Changing a minibinder against a Syntrophoarchaeum metal-binding protein

The target is a metal-binding protein from Syntrophoarchaeum, or possibly one domain of it.

Target sequence: MQPENLDDLVAKSLEKGASVAKVLAVKDIITDGRTRLKCQFGCDSFGRNLMCPPHTPSHEECLDILDKYSWAILFEFEIPGEELDMVLAVQREIQDFIETVEFEAMRIGYNFAFCLNASSCRICERCIAWEGEDNLLCRHPRQARPSMDSFGIDVITTLKNIGYEETPRSLFALLLVD

Starting binder sequence: SPGIRDLTEEELETIRRLFRLYRKAERDGADEEEIEELRELLEKVARIQEKVKDNKFFDRLLSRQREAVREYLRRQ

The predicted pose of the binder on its target:
């Protein structure tokens, strides 16, 4: 049974510009450990971004964390095209969006509200993890968030599971609510 | 809420061209014709932006891109 004020949070999210904001049960989110292969052997951010593996919780830890939640909100952001700079610009705007909706969720009583990003963190030009510093303290701890993929979520299969017939030209973020 | 679905394909292509030409210009430099096209695209995207101004996400997206392009042009 959904928490009482999820509809208000959905409405606020649409007002802030999400193309779609859809409540889903966390049990309907599909996870797959093979997502870690894509991160480790297919992504330039692996080890070079504090919001990417191995700096994030292990896959097993991510699954244990997800299991503590029952309800989430999936956000879709339509993109005008797939040009690199446009996608990066959309990712940066999603970064601002997820900070806002996470704060709003906490304000109304969801003490463990936590967003998962649409991409690797794009706040800094170069993450402190890239620079090889011994002190791995994020410069933006309130804003920086790991991605759905880095948390072991199979985004494409989850979309199919909740009724998407095709993968749209969009980016997706997730708010773990309660 | 207004968004991409409220824009025509021609309007979307105009936005894409602004991003694409700016990226090329920043990476490789721009000739006189490309600089003039960037100025024209700024004006066109400003008008498109008015159609989606109530969508805070798109409004910020387009405003930030237009400002980046203006800054580039000012330094040329």
């Amino acid at each position: 049974m959904q928490p009482e004020n999820l509809d208000d949070l959905v409405a606020k999210s649409l007002e802030k510009g999400a193309s779609v904001a859809k409540v889903l049960a966390v049990k309907d989110i599909i996870t797959d450990g093979r997502t870690r292969l894509k991160c480790q052997f297919g992504c330039d951010s692996f080890g070079r971004n504090l919001m990417c593996p191995p700096h994030t919780p292990s896959h097993e830890e991510c699954l244990d964390i997800l299991d503590k939640y029952s309800w989430a909100i999936l956000f879709e952001f339509e993109i005008p095209g797939e040009e690199l700079d446009m996608v990066l610009a959309v990712q940066r705007e999603i970064q601002d969006f997820i900070e806002t909706v996470e704060f709003e969720a906490m304000r109304i009583g969801y003490n463990f509200a936590f967003c998962l990003n649409a991409s690797s963190c794009r706040i800094c030009e170069r993450c402190i993890a890239w620079e090889g510093e011994d002190n791995l303290l994020c410069r933006h701890p309130r804003q920086a968030r790991p991605s759905m993929d880095s948390f072991g979520i199979d985004v494409i299969t989850t979309l199919k599971n909740i009724g998407y017939e095709e993968t749209p030209r969009s980016l997706f973020a997730l708010l773990l609510v309660d | 809420s207004p968004g991409i679905r409220d824009l025509t394909e021609e309007e979307l292509e105009t936005i894409r061209r602004l991003f694409r030409l700016y990226r090329k210009a920043e990476r490789d430099g721009a000739d006189e014709e490309e600089i003039e096209e960037l100025r024209e695209l700024l004006e066109k995207v400003a008008r498109i932006q008015e159609k989606v101004k109530d969508n805070k996400f798109f409004d910020r997206l387009l405003s930030r891109q237009r400002e980046a392009v203006r800054e580039y042009l000012r330094r040329q």

Every structure and every shift in binding described here is a computer prediction, not a laboratory measurement.

Do the binder changes Phe19→Lys and Arg64→Asn together hurt binding? Prediction: yes, badly. In the parent sequence, Phe19 on the first helix rests against the target's Asp85, Met86 and Ala89, while Arg64 on the third forms salt bridges with the target's Glu93 and Asp96. The candidate has no reliable bound structure. Lysine puts a charge on a largely nonpolar patch and asparagine cannot form salt bridges, so either could be responsible.

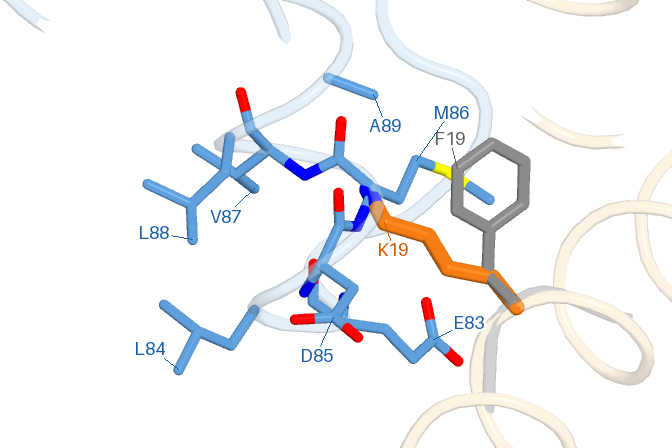
Phe19→Lys laid onto the parent's pose near target Asp85, Met86 and Ala89, with the old side chain gray, the new one orange and target residues blue. Each close-up shows one of several predicted models, with close polar atoms joined by dashes; the text follows the consensus of the predictions, so the two can differ.

Up, down or flat: how does Phe19→Asp alone affect binding? Prediction: sharply down. Again no convincing complex forms, and this time one position accounts for it. Aspartate probably fails to cover the target's Met86 and Ala89 as the ring does, and it brings a negative charge toward the target's Asp85.

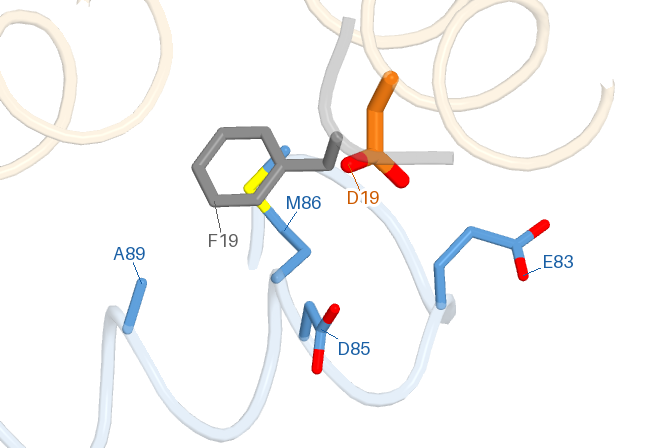
Phe19→Asp with target Glu83, Asp85, Met86 and Ala89.

Is Ser1→Trp with Arg16→Leu harmful or helpful? Prediction: harmful, apparently, and the binder's placement becomes uncertain. Ser1, at the binder's tip, only grazes the target's Leu14. Arg16 does much more, hydrogen bonding to the backbone of the target's Pro80 and lying against Pro80, Gly81, Glu83 and Met86. A leucine side chain cannot donate a hydrogen bond, though the bulky tryptophan may also contribute.

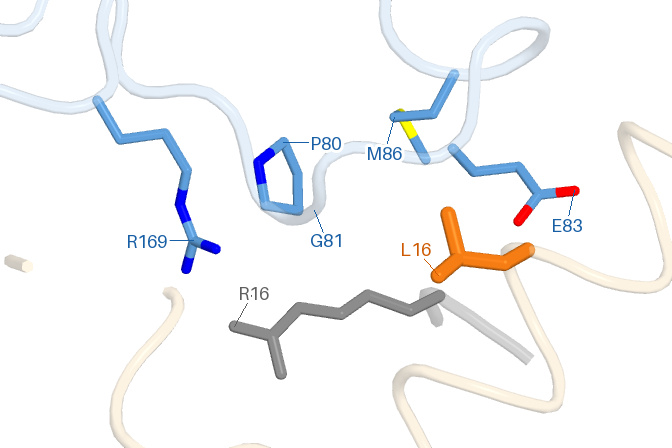
Arg16→Leu with target Pro80, Gly81, Glu83, Met86 and Arg169.

Is Arg16→Asp with Phe57→Thr an upgrade? Prediction: no, a severe downgrade, with no dependable pose. Phe57, on the binder's third helix, nestles among the target's Gly17, Phe77, Val90, Glu93 and Ile94. Threonine is probably too small and polar for this mostly hydrophobic site, but the simultaneous loss of Arg16 prevents us from dividing the blame.

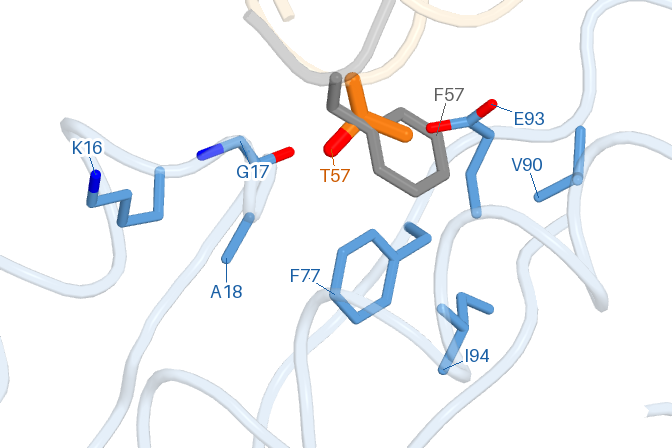
Phe57→Thr with target Gly17, Phe77, Val90, Glu93 and Ile94.

Do Phe19→His and Asn55→Glu weaken or strengthen binding? Prediction: they weaken it greatly, leaving the bound arrangement unresolved. Histidine keeps a ring at position 19, but a smaller, more polar one that may suit the target's Met86 and Ala89 poorly. Asn55, in the loop before the binder's third helix, merely brushes the target's Gly17, yet a charge there could matter too.

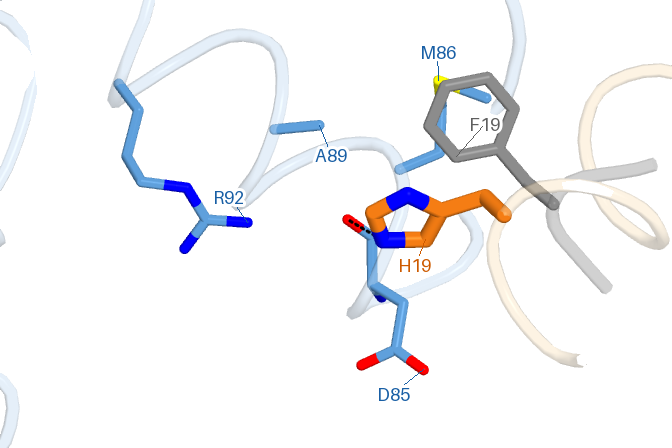
Phe19→His with target Asp85, Met86, Ala89 and Arg92.

Does Asn55→Tyr hurt binding? Prediction: no, binding is essentially unchanged. Tyrosine reaches further, touching the target's Ser19 and Glu78 and hydrogen bonding to Ser19 and the Glu78 backbone. Other hydrogen bonds appear as well, but the binder's Ile15 loses the target's Pro80, and its Arg16 loses Gly81 and Met86. Gains and losses seem to cancel, and the starting design remains the parent sequence.

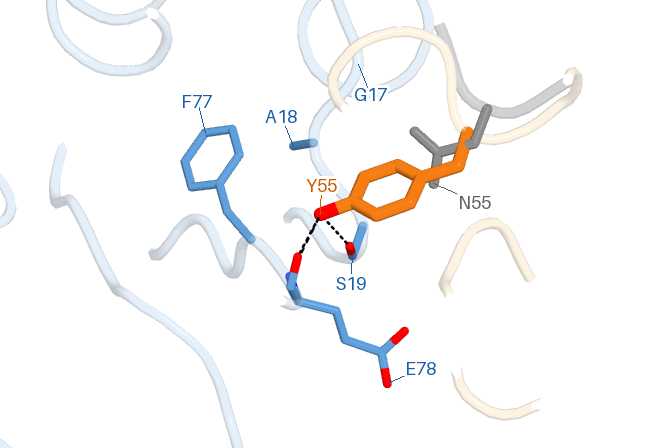
Asn55→Tyr with target Gly17, Ser19 and Glu78, the old binder laid onto the new pose.

Does Ile4→Val send binding up, down or nowhere? Prediction: up. In the binder's opening loop, Ile4 lies against the target's Glu78, Ile79 and Pro80. Valine, one carbon smaller, keeps Glu78 and Pro80, and the binder's neighboring Arg5 gains a salt bridge with the target's Glu76. Perhaps the smaller branched side chain lets the loop settle more comfortably. This candidate becomes the parent sequence.

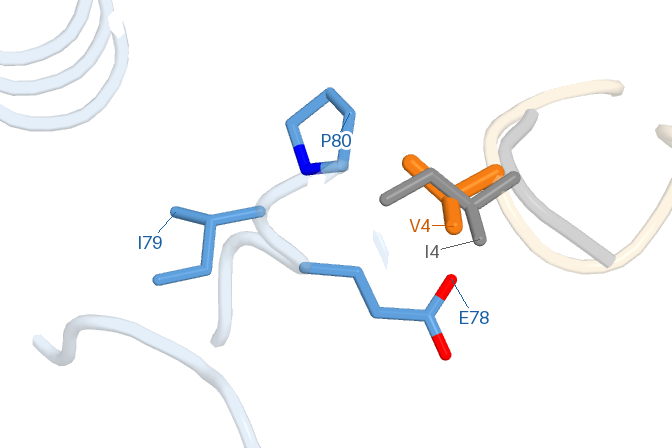
Ile4→Val with target Glu78, Ile79 and Pro80.

Is Lys56→Pro harmful or helpful? Prediction: very helpful, apparently. The binder's Lys56, at the start of the third helix, makes only glancing contact with the target's Glu15 and Lys16, whereas proline sits against Lys16. The change removes a positive charge near that target lysine, and proline often fits well in a helix's first turn, so both charge and rigidity may help. The binder's Val4 also picks up the target's Ile79, while Arg5 gives up its bridge to Glu76. Pro56 joins Val4 in the parent sequence.

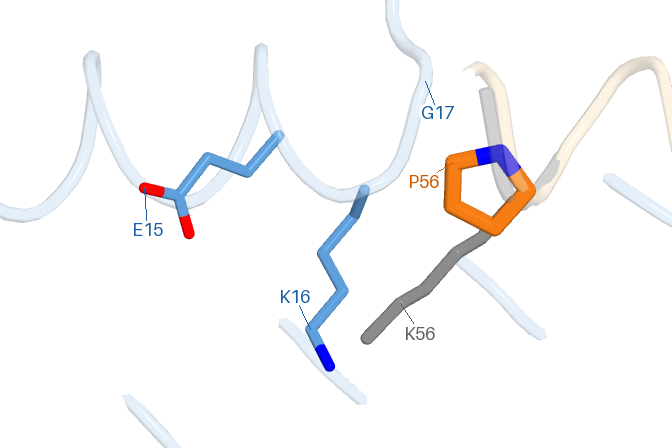
Lys56→Pro with target Glu15, Lys16 and Gly17.

Is Asn55→Thr an upgrade? Prediction: no, a steep downgrade, and the binder finds no trustworthy position. Asparagine's faint contact with the target's Gly17 does not explain this, especially as tyrosine was tolerated earlier. Threonine branches close to the backbone and may distort the loop, which now leads into a proline.

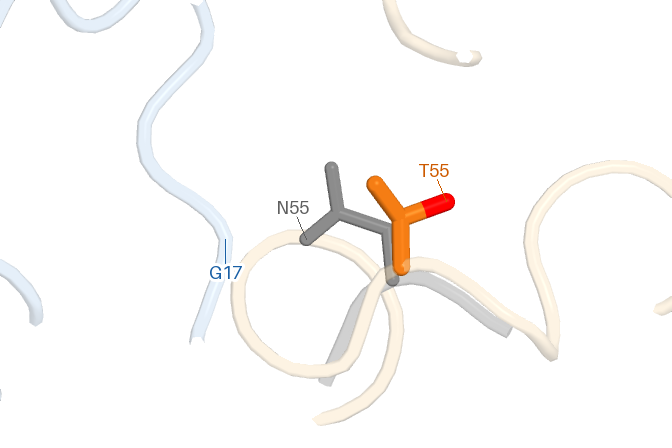
Asn55→Thr with target Gly17.

Does Leu12→Phe weaken or strengthen binding? Prediction: it weakens it considerably. Leu12, on the binder's first helix, presses against the target's Pro80, and with phenylalanine no credible complex emerges. Both side chains are hydrophobic, so shape is the likely problem: the binder's Val4, Arg16 and Phe58 already surround that proline and may leave no room for another ring.

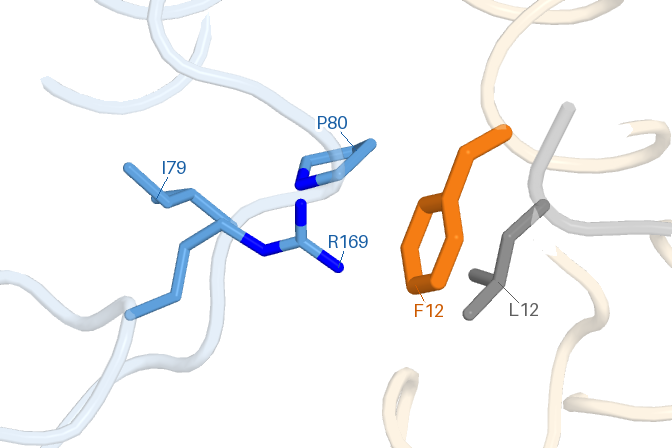
Leu12→Phe with target Ile79, Pro80 and Arg169.

Do Tyr22→Leu and Asp54→Lys hurt binding? Prediction: no, they help. Neither position, on the binder's first helix and in a loop respectively, holds a lasting contact with the target before or after, so contacts offer no explanation. Leucine might stabilize the helix, or added positive charge might suit the acidic target surface, but neither change is tested alone. Both enter the parent sequence.

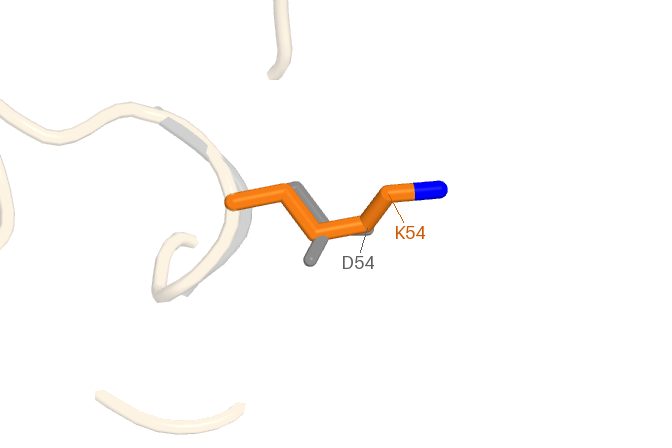
Asp54→Lys, with no target residue close enough to be drawn.

Up, down or flat: what does Arg16→Asp do by itself? Prediction: down. Aspartate still touches the target's Gly81 and Glu83 and hydrogen bonds to the backbone of Glu82 and Glu83. However, it loses Pro80 and Met86 and puts a negative charge beside Glu83. Arginine's long reach seems worth more than relief from its like-charge encounter with the target's Arg169.

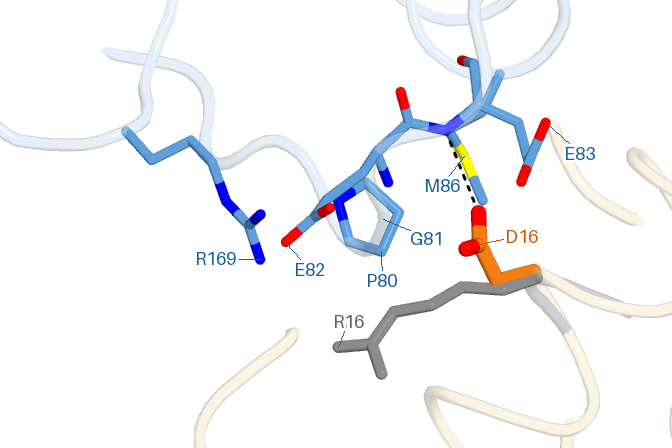
Arg16→Asp with target Pro80, Gly81, Glu82, Glu83, Met86 and Arg169.

Is Val4→Ala harmful or helpful? Prediction: harmful, apparently. Valine covers the target's Glu78, Ile79 and Pro80, while alanine scarcely reaches Glu78. A new backbone hydrogen bond from the binder's Arg5 to Glu78 does not make up the difference. Having seen isoleucine, valine and alanine here, we can infer a preferred size in the middle.

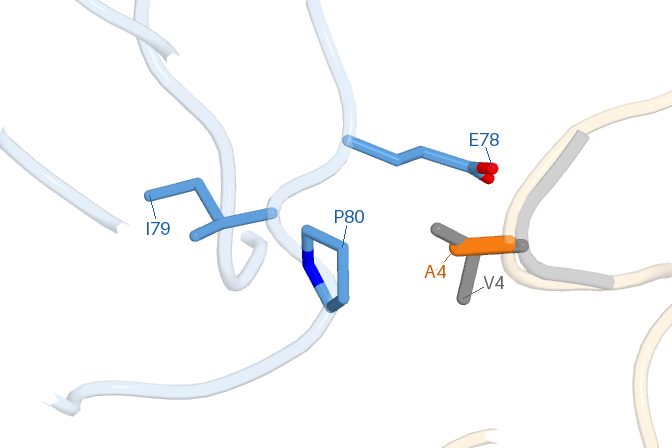
Val4→Ala with target Glu78, Ile79 and Pro80.

Is Asn55→Asp with Leu61→Tyr an upgrade? Prediction: no, a major downgrade, without a well-defined pose. Leu61, on the binder's third helix, fits against the target's Ala89, Val90 and Glu93, where tyrosine may be too large and its hydroxyl unwelcome. But position 55, which skims the target's Lys16 and Gly17, has already proved sensitive, so the cause stays open.

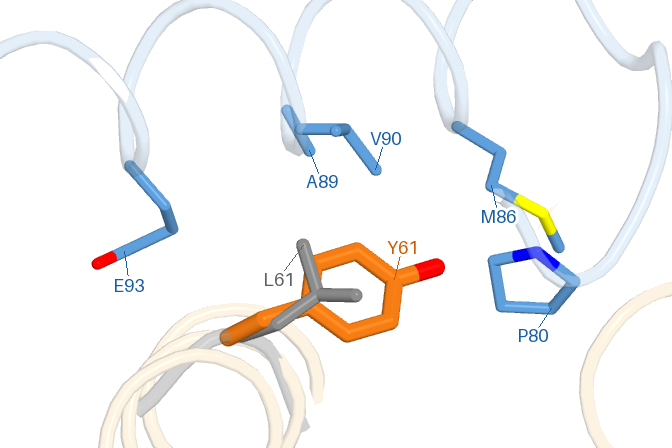
Leu61→Tyr laid onto the parent's pose near target Ala89, Val90 and Glu93.

Do Arg16→Glu and Pro56→Glu weaken or strengthen binding? Prediction: they weaken it markedly. The binder's Glu16 keeps the target's Gly81, Glu83 and Met86 and hydrogen bonds to the backbone of Glu82 and Glu83, but loses Pro80. Glu56 gains a salt bridge with the target's Lys16, yet lies near the like-charged Glu15 and gives up proline's snug fit. The binder's Ser1 also loses a hydrogen bond to the target's Leu14 backbone. A new salt bridge is no guarantee of a better candidate.

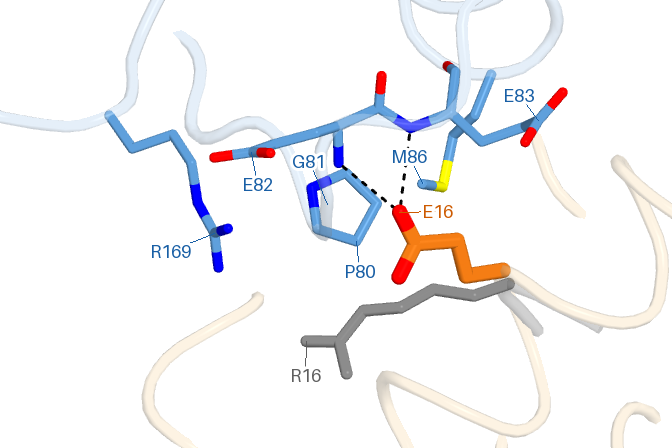
Arg16→Glu with target Pro80, Gly81, Glu82, Glu83, Met86 and Arg169.

Do Leu12→Ala and Arg23→Lys hurt binding? Prediction: yes, substantially. Alanine no longer reaches the target's Pro80. Lysine, further along the binder's first helix, still touches the target's Asp85 but lacks arginine's salt bridge to it, despite carrying the same charge. Either loss could matter, and new contacts from the binder's Arg5 and Asn55 to the target's Glu78 and Gly17 do not compensate.

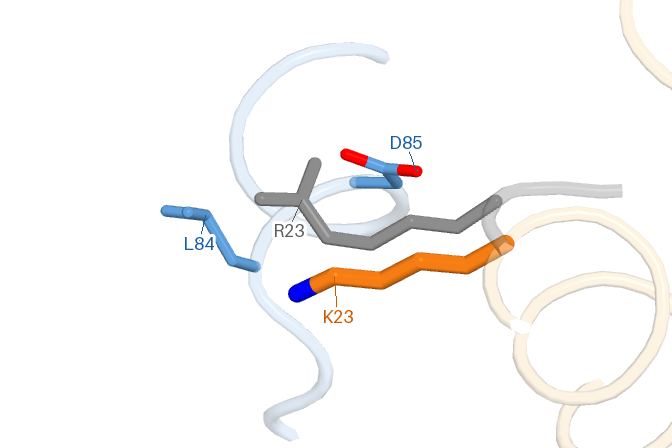
Arg23→Lys with target Leu84 and Asp85.

Does Asp31→Ser move binding up, move it down or leave it flat? Prediction: flat. This binder loop position has no persistent contact with the target as either residue, which fits the result. The binder's Arg5 comes to rest against the target's Glu78 without evident benefit, and the parent sequence keeps Asp31.

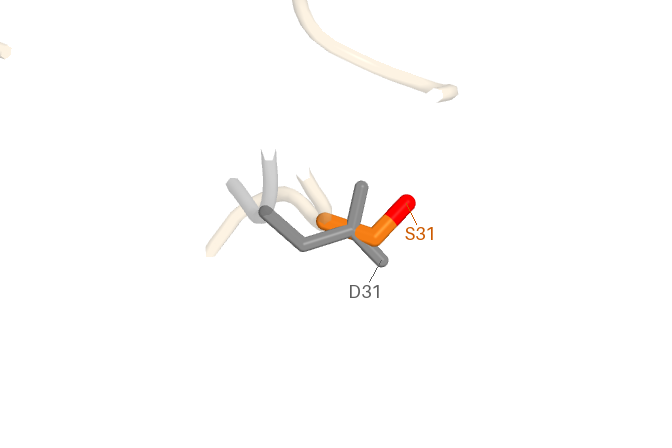
Asp31→Ser, with no target residue close enough to be drawn.

Is Phe57→Glu with Arg60→Lys harmful or helpful? Prediction: very harmful, apparently, with no reliable docking. Glutamate would put a charge into the site formed by the target's Phe77, Val90 and Ile94, right beside the acidic Glu93. Lysine might also fail to preserve the salt bridge from the binder's Arg60 to Glu93. Losing the ring is the likelier cause, although this pair cannot establish it.

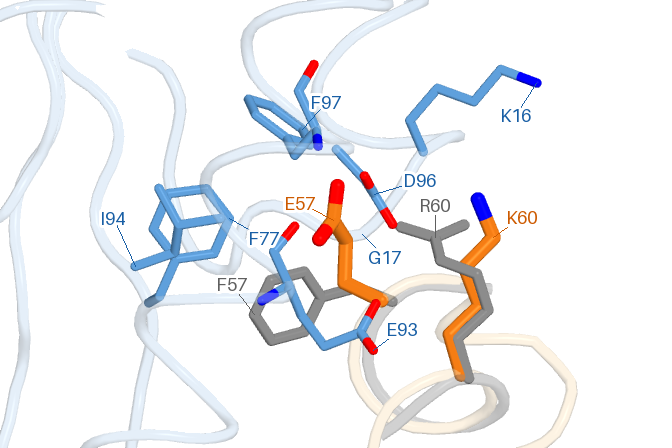
Phe57→Glu and Arg60→Lys laid onto the parent's pose near target Gly17, Phe77, Glu93, Ile94 and Asp96.

The best design overall carries Ile4→Val, Tyr22→Leu, Asp54→Lys and Lys56→Pro. It has a confidently modelled interface and is predicted to bind far better than the starting design.

Final binder sequence: SPGVRDLTEEELETIRRLFRLLRKAERDGADEEEIEELRELLEKVARIQEKVKKNPFFDRLLSRQREAVREYLRRQ

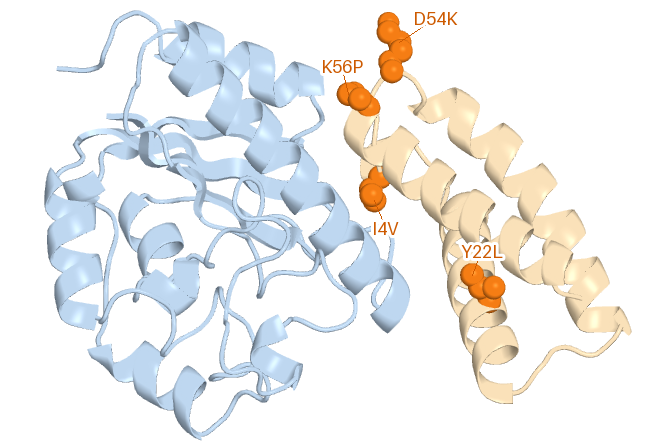
The whole final complex, with the target pale blue, the binder pale orange and side chains that differ from the start as orange spheres.

So what does this target want from a binder? The predictions favor a closely fitted hydrophobic center. The binder's Phe19 covers the target's Met86 and Ala89, Phe57 sits among Phe77, Val90 and Ile94, and Leu61 meets Ala89 and Val90, although positions 57 and 61 were changed only alongside others. Around the target's Pro80, they favor valine at binder position 4, leucine at 12 and a long arginine at 16, with the untested Phe58 alongside.

At the rim, the best model pairs binder arginines with target acids: Arg5 with Glu78, Arg20 with Glu83, Arg23 with Asp85, Arg60 with Glu93, and Arg64 with Glu93 and Asp96. None of these five was changed alone. Proline at binder position 56 gives the largest predicted gain, and Leu22 with Lys54 helps as a pair from outside the interface.

The predictions discourage charged or small polar replacements for the binder's Phe19 and Phe57, acids at position 16, a bulky ring at 12, alanine at 4 and threonine at 55. They also give no reason to assume that lysine can stand in for arginine, or that an extra hydrogen bond repays lost packing.